# Shaping a nanobody against FliS

The target is FliS from Nocardioidaceae, a chaperone involved in flagellar export. The site is mostly helical, with some adjoining loop residues.

Target sequence: MIPNARNAYAANSIATASPGRLLVMLYDRLALDVRRAGVAQDAGDHDAARTQLLHAQEIVTELHSTLKVDLWEGGPALSGLYAYLTKRLIEANIGRDRAATAECQTIIDDLAGAWREALLTGAAGPNVPVVASA

Starting nanobody: QVQLQESGGGLVQAGGSLRLSCAASGTISILSAMGWYRQAPGKEREFVATINRFGTTYYADSVKGRFTISRDNAKNTVYLQMNSLKPEDTAVYYCAVIGFVASSNNYWGQGTQVTVSS

Folding the sequences together gives this model.
């Protein structure tokens, strides 16, 4: 199934990307959001941190809501990680908790690495979640 | 390399309880979940329950409300409390470490027999 383009001109790269590539792109943006939030927190700029953490929460919500948990053995494990990330991103924002931000960054980086490895080796299989454009 | 050792299986009357344990040795990815699957005679292995290291649980519909999975991260040990057991719960119960992406990250125990008599 070919992903639908939201705007033909603005979404050309997304419309031609494989589902696995779209997933990695979304994880890359999620990782960037959390990194920027950490930098903002270190600088005491909590408005900027909130902007990035809220966007990160939106990405995790999308990933979680589109996940087909029962489709493969990894589904429950991944669903649990998304639930935890949602909780910790909220705590990082509301509590201005730099340690929570760092924990989220570690989990997100590890997830992104695992997906890249699986896609590179062909091990991801038919269970890769399908995600609409970000 | 992960190695899993189940214990706690046995024979119990319907309505009774059993508690299964599974100790893991080796390094388990923070991204993996530990859990239980079961296989009854003549049937395919089916999912029972999982728990990740953050405490998030997931249960098969057939065991919700009767089974409780828990985890001791310090001991790398997962437990399955099985209450209100029914004859249809009779199976070999396998402990597993399940990766989220590829089955090559999955590890399985040898299994422990649970028999529920009427």

Numbering is sequential along each chain, not by an antibody scheme. All structures and binding effects are computed, not measured. Each candidate is compared with the parent sequence, the best design so far. Initially this is the starting nanobody, which has no reliable pose to read contacts from.

## 1. Binder positions 54 and 58

CDR2 takes leucine in place of Phe54 and glutamate in place of Tyr58. Does this candidate outperform the parent sequence?

No, it is predicted to underperform. Removing both aromatic rings leaves the pose unresolved.

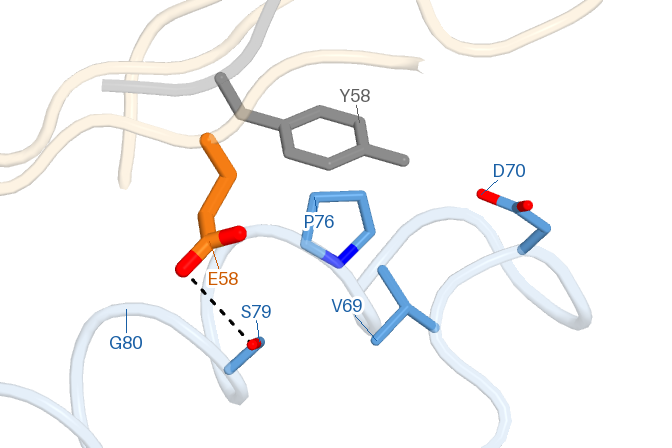
Glutamate in place of Tyr58, with the target's Pro76, Ser79 and Gly80; close-ups show old side chains gray, new ones orange and target residues blue. In every panel, a dashed line is a polar contact in that particular model; the text goes by what most predictions agree on, which may be fewer bonds.

## 2. Binder positions 31 and 56

Does alanine in place of Leu31 (CDR1), with glutamine in place of Thr56 (CDR2), tend to improve or spoil binding?

It tends to spoil predicted binding, and no dependable pose shows why.

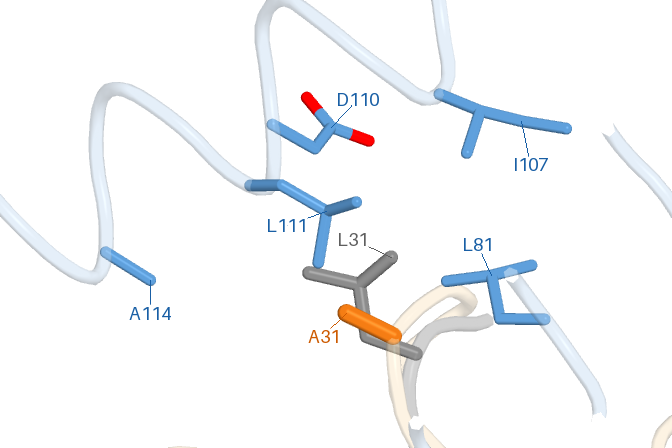
Alanine in place of Leu31, with the target's Asp110 and Leu111.

## 3. Binder positions 31 and 33

CDR1 gains bulk: tryptophan in place of Leu31 and isoleucine in place of Ala33. Does this favor binding?

It disfavors modelled binding. The nanobody's placement stays uncertain.

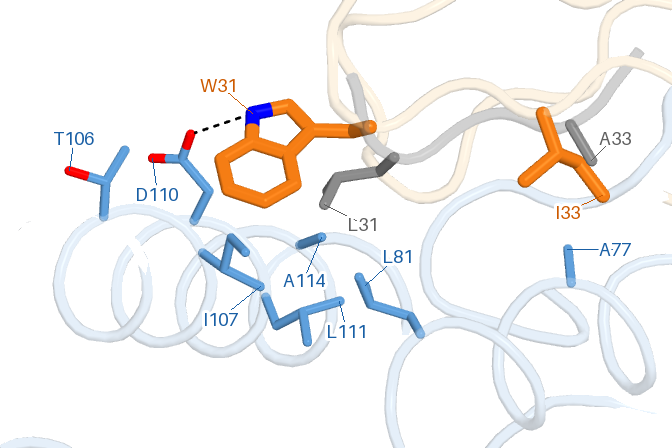
Tryptophan in place of Leu31 and isoleucine in place of Ala33, with the target's Ala77, Ile107 and Leu111.

## 4. Binder position 31

With phenylalanine in place of Leu31, is binding stronger or weaker?

Weaker, by prediction. Trading a branched chain for a ring does not settle the pose.

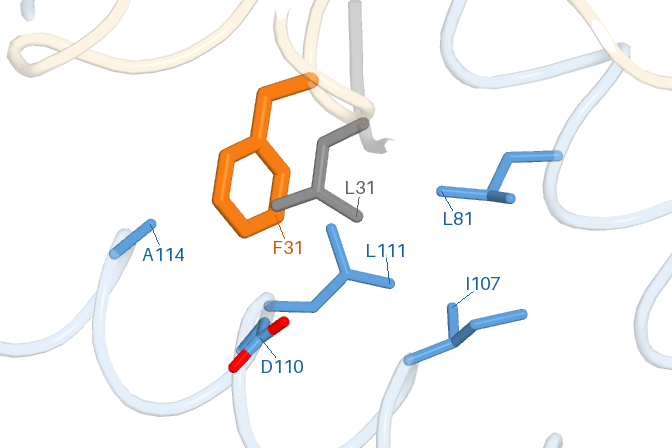
Phenylalanine in place of Leu31, with the target's Ile107, Asp110 and Leu111.

## 5. Binder positions 100 and 101

CDR3 takes leucine in place of Phe100 and alanine in place of Val101. Is affinity intact?

No, predicted affinity drops. Both mutations trim hydrophobic surface, but there are no trustworthy contacts to interpret.

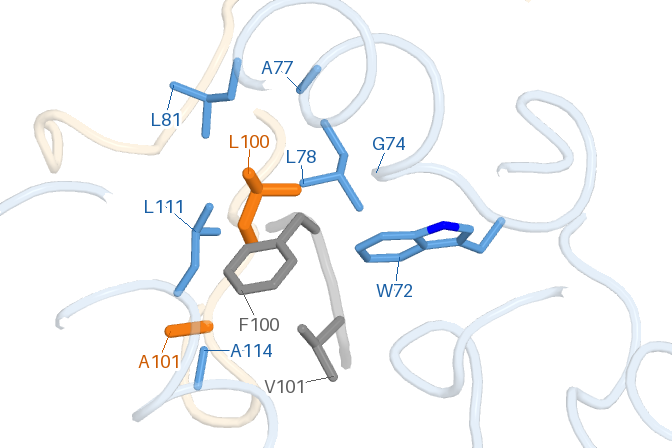
Leucine in place of Phe100 and alanine in place of Val101, with the target's Trp72, Leu78 and Leu111.

## 6. Binder position 54

Does binding rise with flexible methionine in place of Phe54?

No, computed binding falls, again without a clear pose.

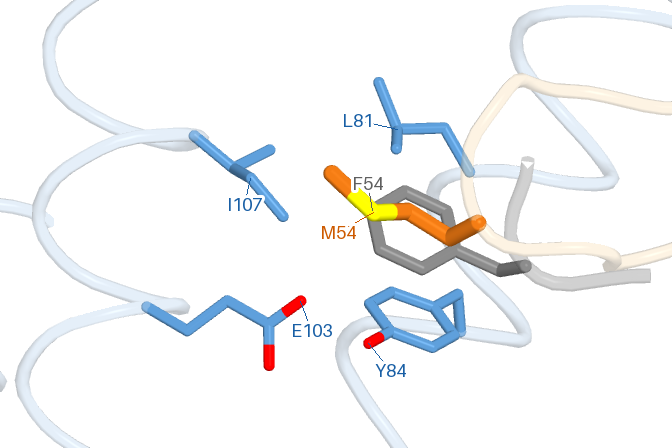
Methionine in place of Phe54, with the target's Leu81, Tyr84 and Ile107.

## 7. Binder positions 54 and 58

Does a candidate with tryptophan in place of Phe54 and isoleucine in place of Tyr58 outperform the parent sequence?

Yes, it is predicted to, and it becomes the parent sequence. A reliable pose appears. Trp54 rests against the target's Leu81, Tyr84 and Ile107 and hydrogen-bonds to Tyr84 and Glu103, while Ile58 covers the target's Pro76, Ser79 and Gly80. Tryptophan's broad ring and NH donor plausibly suit this mixed patch, though neither mutation can be credited alone.

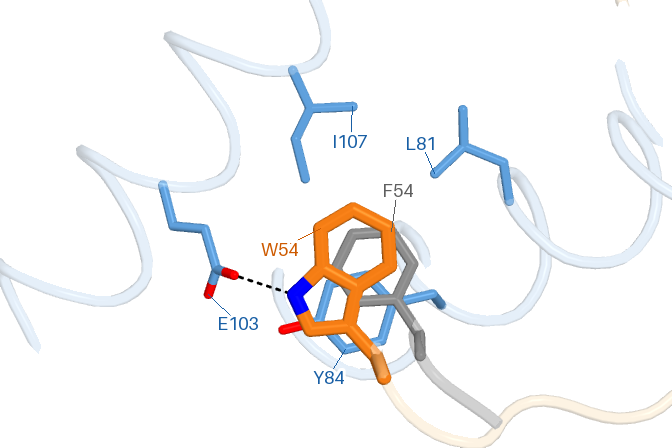
Tryptophan in place of Phe54, with the target's Leu81, Tyr84, Glu103 and Ile107.

## 8. Binder positions 58 and 98

Next come tyrosine in place of Ile58, which covers the target's Pro76, Ser79 and Gly80, and leucine in place of Ile98, which touches its Ala77. Do they improve or spoil binding?

They badly spoil predicted binding, and the pose becomes unreliable. Either change in shape may fit this close-lying helix surface poorly.

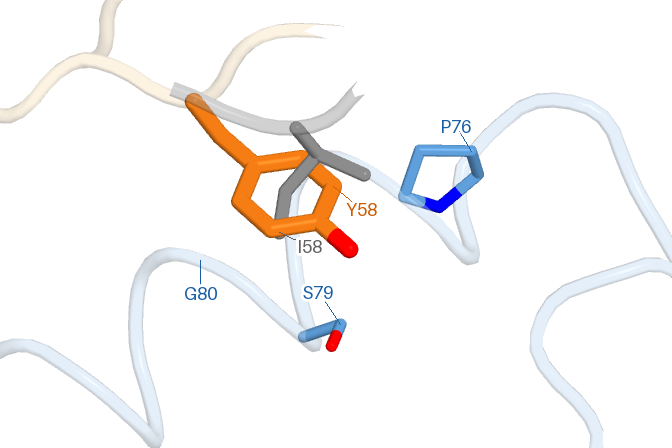
Tyrosine in place of Ile58, with the target's Pro76, Ser79 and Gly80.

## 9. Binder positions 54 and 56

Trp54 meets the target's Leu81, Tyr84, Glu103 and Ile107, and Thr56 its Gly80. Does phenylalanine in place of Trp54, with glycine in place of Thr56, favor binding?

It strongly disfavors modelled binding, leaving no dependable pose. Phenylalanine lacks the NH donor and glycine has no side chain; either loss could matter.

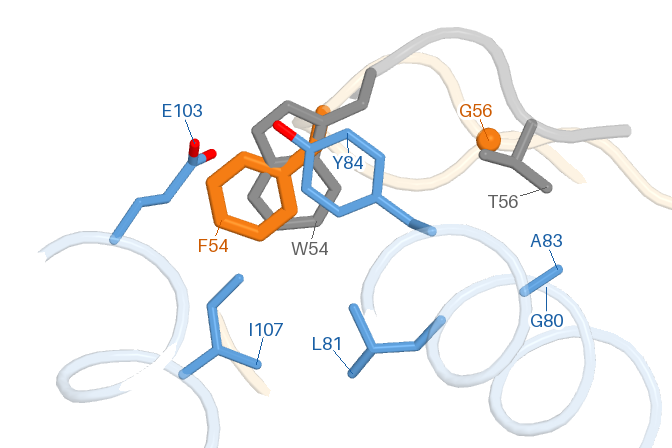
Phenylalanine in place of Trp54 and glycine in place of Thr56, with the target's Gly80, Tyr84 and Glu103.

## 10. Binder position 100

Phe100 lies against the target's Gly74, Ala77, Leu78, Leu81 and Leu111, with a backbone hydrogen bond to its Trp72. With tyrosine in place of Phe100, is binding stronger or weaker?

Much stronger, by prediction, and this becomes the parent sequence. Tyr100 keeps the alanine and leucine contacts but loses the others. The binder's Ala33 also leaves the target's Ala77, and Ile58 leaves its Ser79. These contacts do not explain the gain.

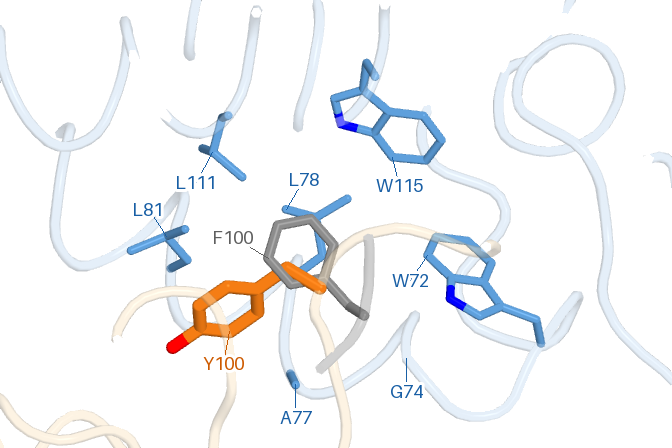
Tyrosine in place of Phe100, with the target's Ala77, Leu78, Leu81 and Leu111.

## 11. Binder positions 100 and 102

Tyr100 occupies the target's leucine-rich patch, and Ala102 touches its Trp72 and Trp115. Does aspartate in place of Tyr100, with tyrosine in place of Ala102, leave affinity intact?

No, predicted affinity drops sharply and the pose becomes uncertain. Charge among leucines is probably costly, and the ring at 102 may be too large.

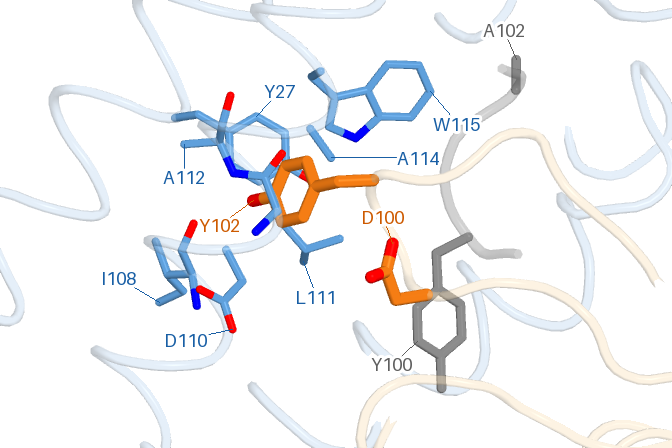
Aspartate in place of Tyr100 and tyrosine in place of Ala102, laid onto the earlier pose, with the target's Leu111 and Trp115.

## 12. Binder positions 56 and 101

Thr56 touches the target's Gly80, and Val101 its Ala114 and Trp115. Does binding rise with leucine in place of Thr56 and tyrosine in place of Val101?

No, computed binding falls steeply. The pose shifts: Leu56 meets the target's Leu81 and Tyr84, and Tyr101 its Trp115 and Val128. The binder's Leu31 and Thr50 lose their contacts, suggesting that added bulk displaces the nanobody.

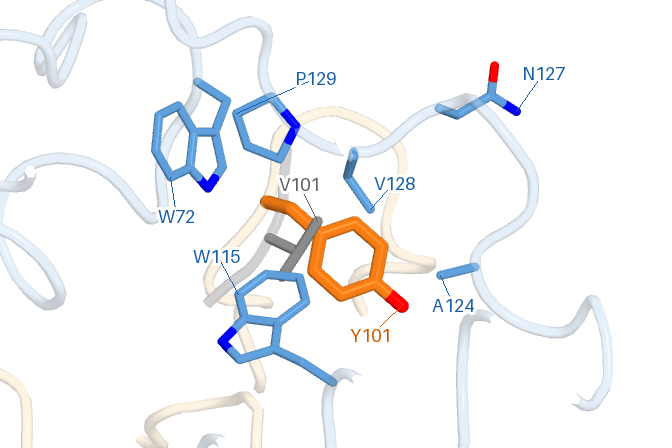
Tyrosine in place of Val101, with the old binder laid onto the new pose and the target's Trp115 and Val128.

## 13. Binder position 100

Tyr100 contacts the target's Ala77, Leu78, Leu81 and Leu111. Does arginine in place of Tyr100 outperform the parent sequence?

No, it is predicted to underperform by far. Arg100 forms a salt bridge with the target's Asp110 and touches its Leu111 and Ala114, while the binder's Leu31 moves from Leu111 to the target's Ile107. The charge pair apparently cannot repay leaving most of the hydrophobic patch.

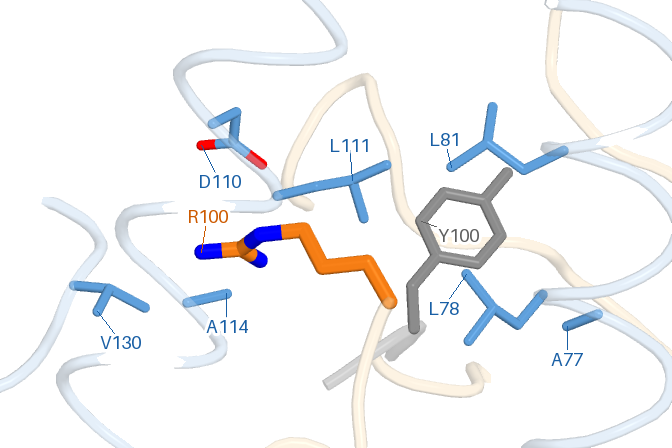
Arginine in place of Tyr100, with the target's Leu78, Leu81, Asp110 and Leu111.

## 14. Binder position 50

Thr50, in CDR2, sits against the target's Pro76. Does tryptophan in place of Thr50 improve or spoil binding?

It severely spoils predicted binding, and no reliable pose remains. There is probably too little room for the ring.

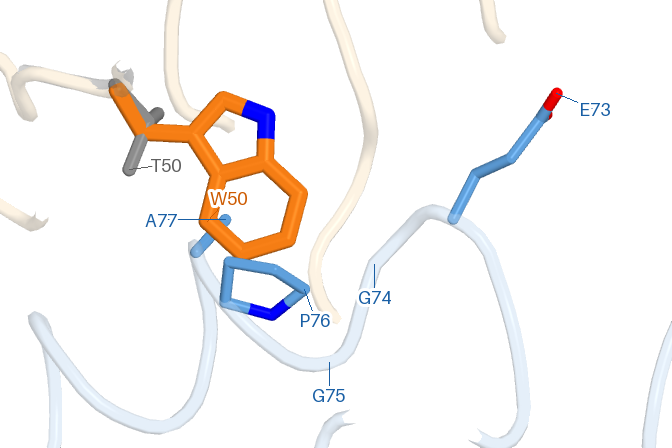
Tryptophan in place of Thr50, laid onto the earlier pose, with the target's Gly75, Pro76 and Ala77.

## 15. Binder position 31

Leu31 now touches the target's Asp110 and Leu111. Does phenylalanine in place of Leu31 favor binding in this setting?

It heavily disfavors modelled binding, and the pose is no longer dependable. As in candidate 4, the rigid ring seems a poorer fit than leucine.

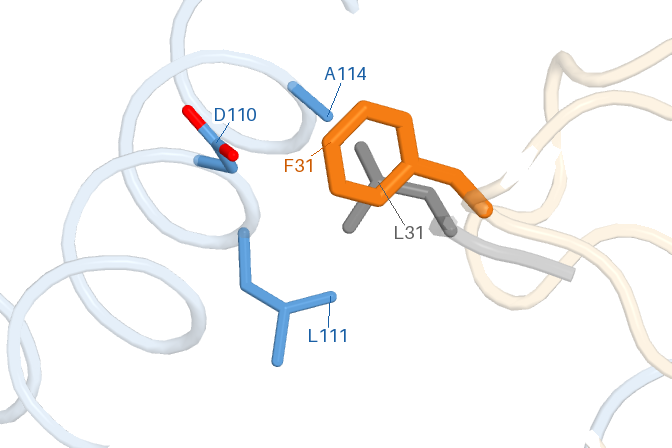
Phenylalanine in place of Leu31, with the target's Asp110, Leu111 and Ala114.

## 16. Binder positions 31 and 103

Leu31 meets the target's Asp110 and Leu111, and Ser103 its Ala118. With valine in place of Leu31 and aspartate in place of Ser103, is binding stronger or weaker?

Much weaker, by prediction. Val31 keeps only the target's Asp110, and Asp103 merely grazes its Trp72. Despite small contact gains elsewhere, valine's shorter reach or the added charge may be costly.

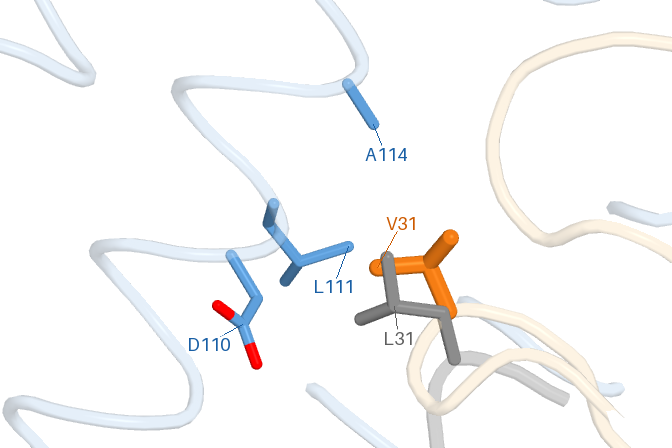
Valine in place of Leu31, with the target's Asp110 and Leu111.

## 17. Binder positions 30 and 102

Ile30 just brushes the target's Asp110, and Ala102 touches its Trp72 and Trp115. Does arginine in place of Ile30, with isoleucine in place of Ala102, leave affinity unchanged?

No, predicted affinity increases, and both mutations are kept. Arg30 forms a salt bridge with the target's Asp110. Ile102 retains both tryptophans and adds the target's Pro3 and Asn4. Either may help, this time with Tyr100 still in its patch.

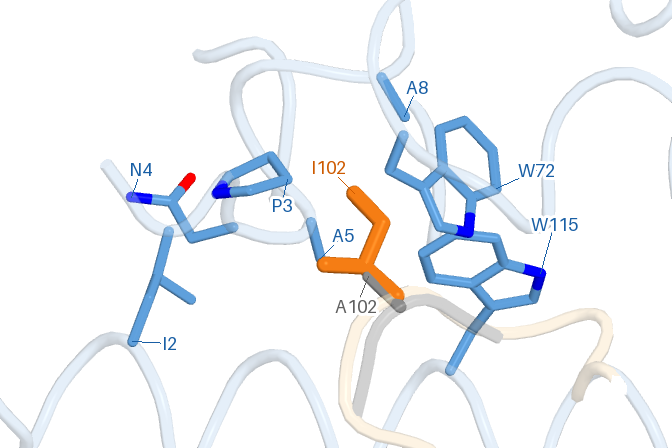
Isoleucine in place of Ala102, with the target's Pro3, Asn4, Trp72 and Trp115.

## What the predictions favor

Candidate 17 is the best overall, predicted to bind far better than the start, with a confidently modelled interface. It carries Arg30, Trp54, Ile58, Tyr100 and Ile102.

Final sequence: QVQLQESGGGLVQAGGSLRLSCAASGTISRLSAMGWYRQAPGKEREFVATINRWGTTIYADSVKGRFTISRDNAKNTVYLQMNSLKPEDTAVYYCAVIGYVISSNNYWGQGTQVTVSS

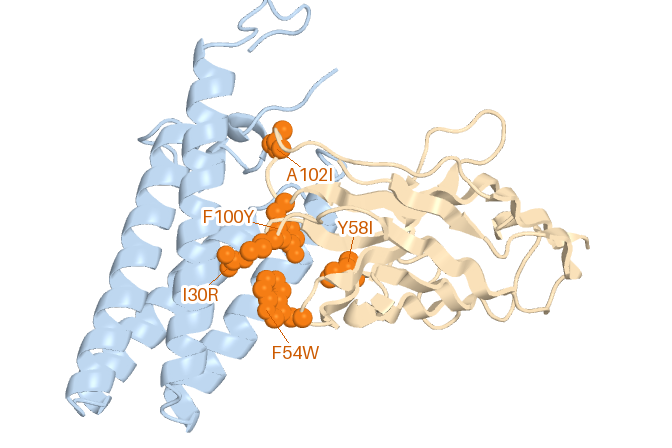
The final complex, with the target pale blue, the binder pale orange and side chains that differ from the start as orange spheres.

The predictions favor two aromatic anchors on the binder: tyrosine at 100 against the target's Leu78, Leu81 and Leu111, and tryptophan at 54 against its Leu81, Tyr84 and Ile107, hydrogen-bonding to Glu103. Around them, they favor aliphatic side chains: Leu31 by the target's Leu111, Ile58 by its Gly80, and Val101 and Ile102 by its Trp115. Compact threonines at 50 and 56 suit the target's Pro76 and Gly80, and arginine at 30 complements its Asp110.

They argue against charge at binder position 100 and large rings at 31 or 50. Rings at 58, 101 and 102 also look unfavorable, though these appear only in paired mutations.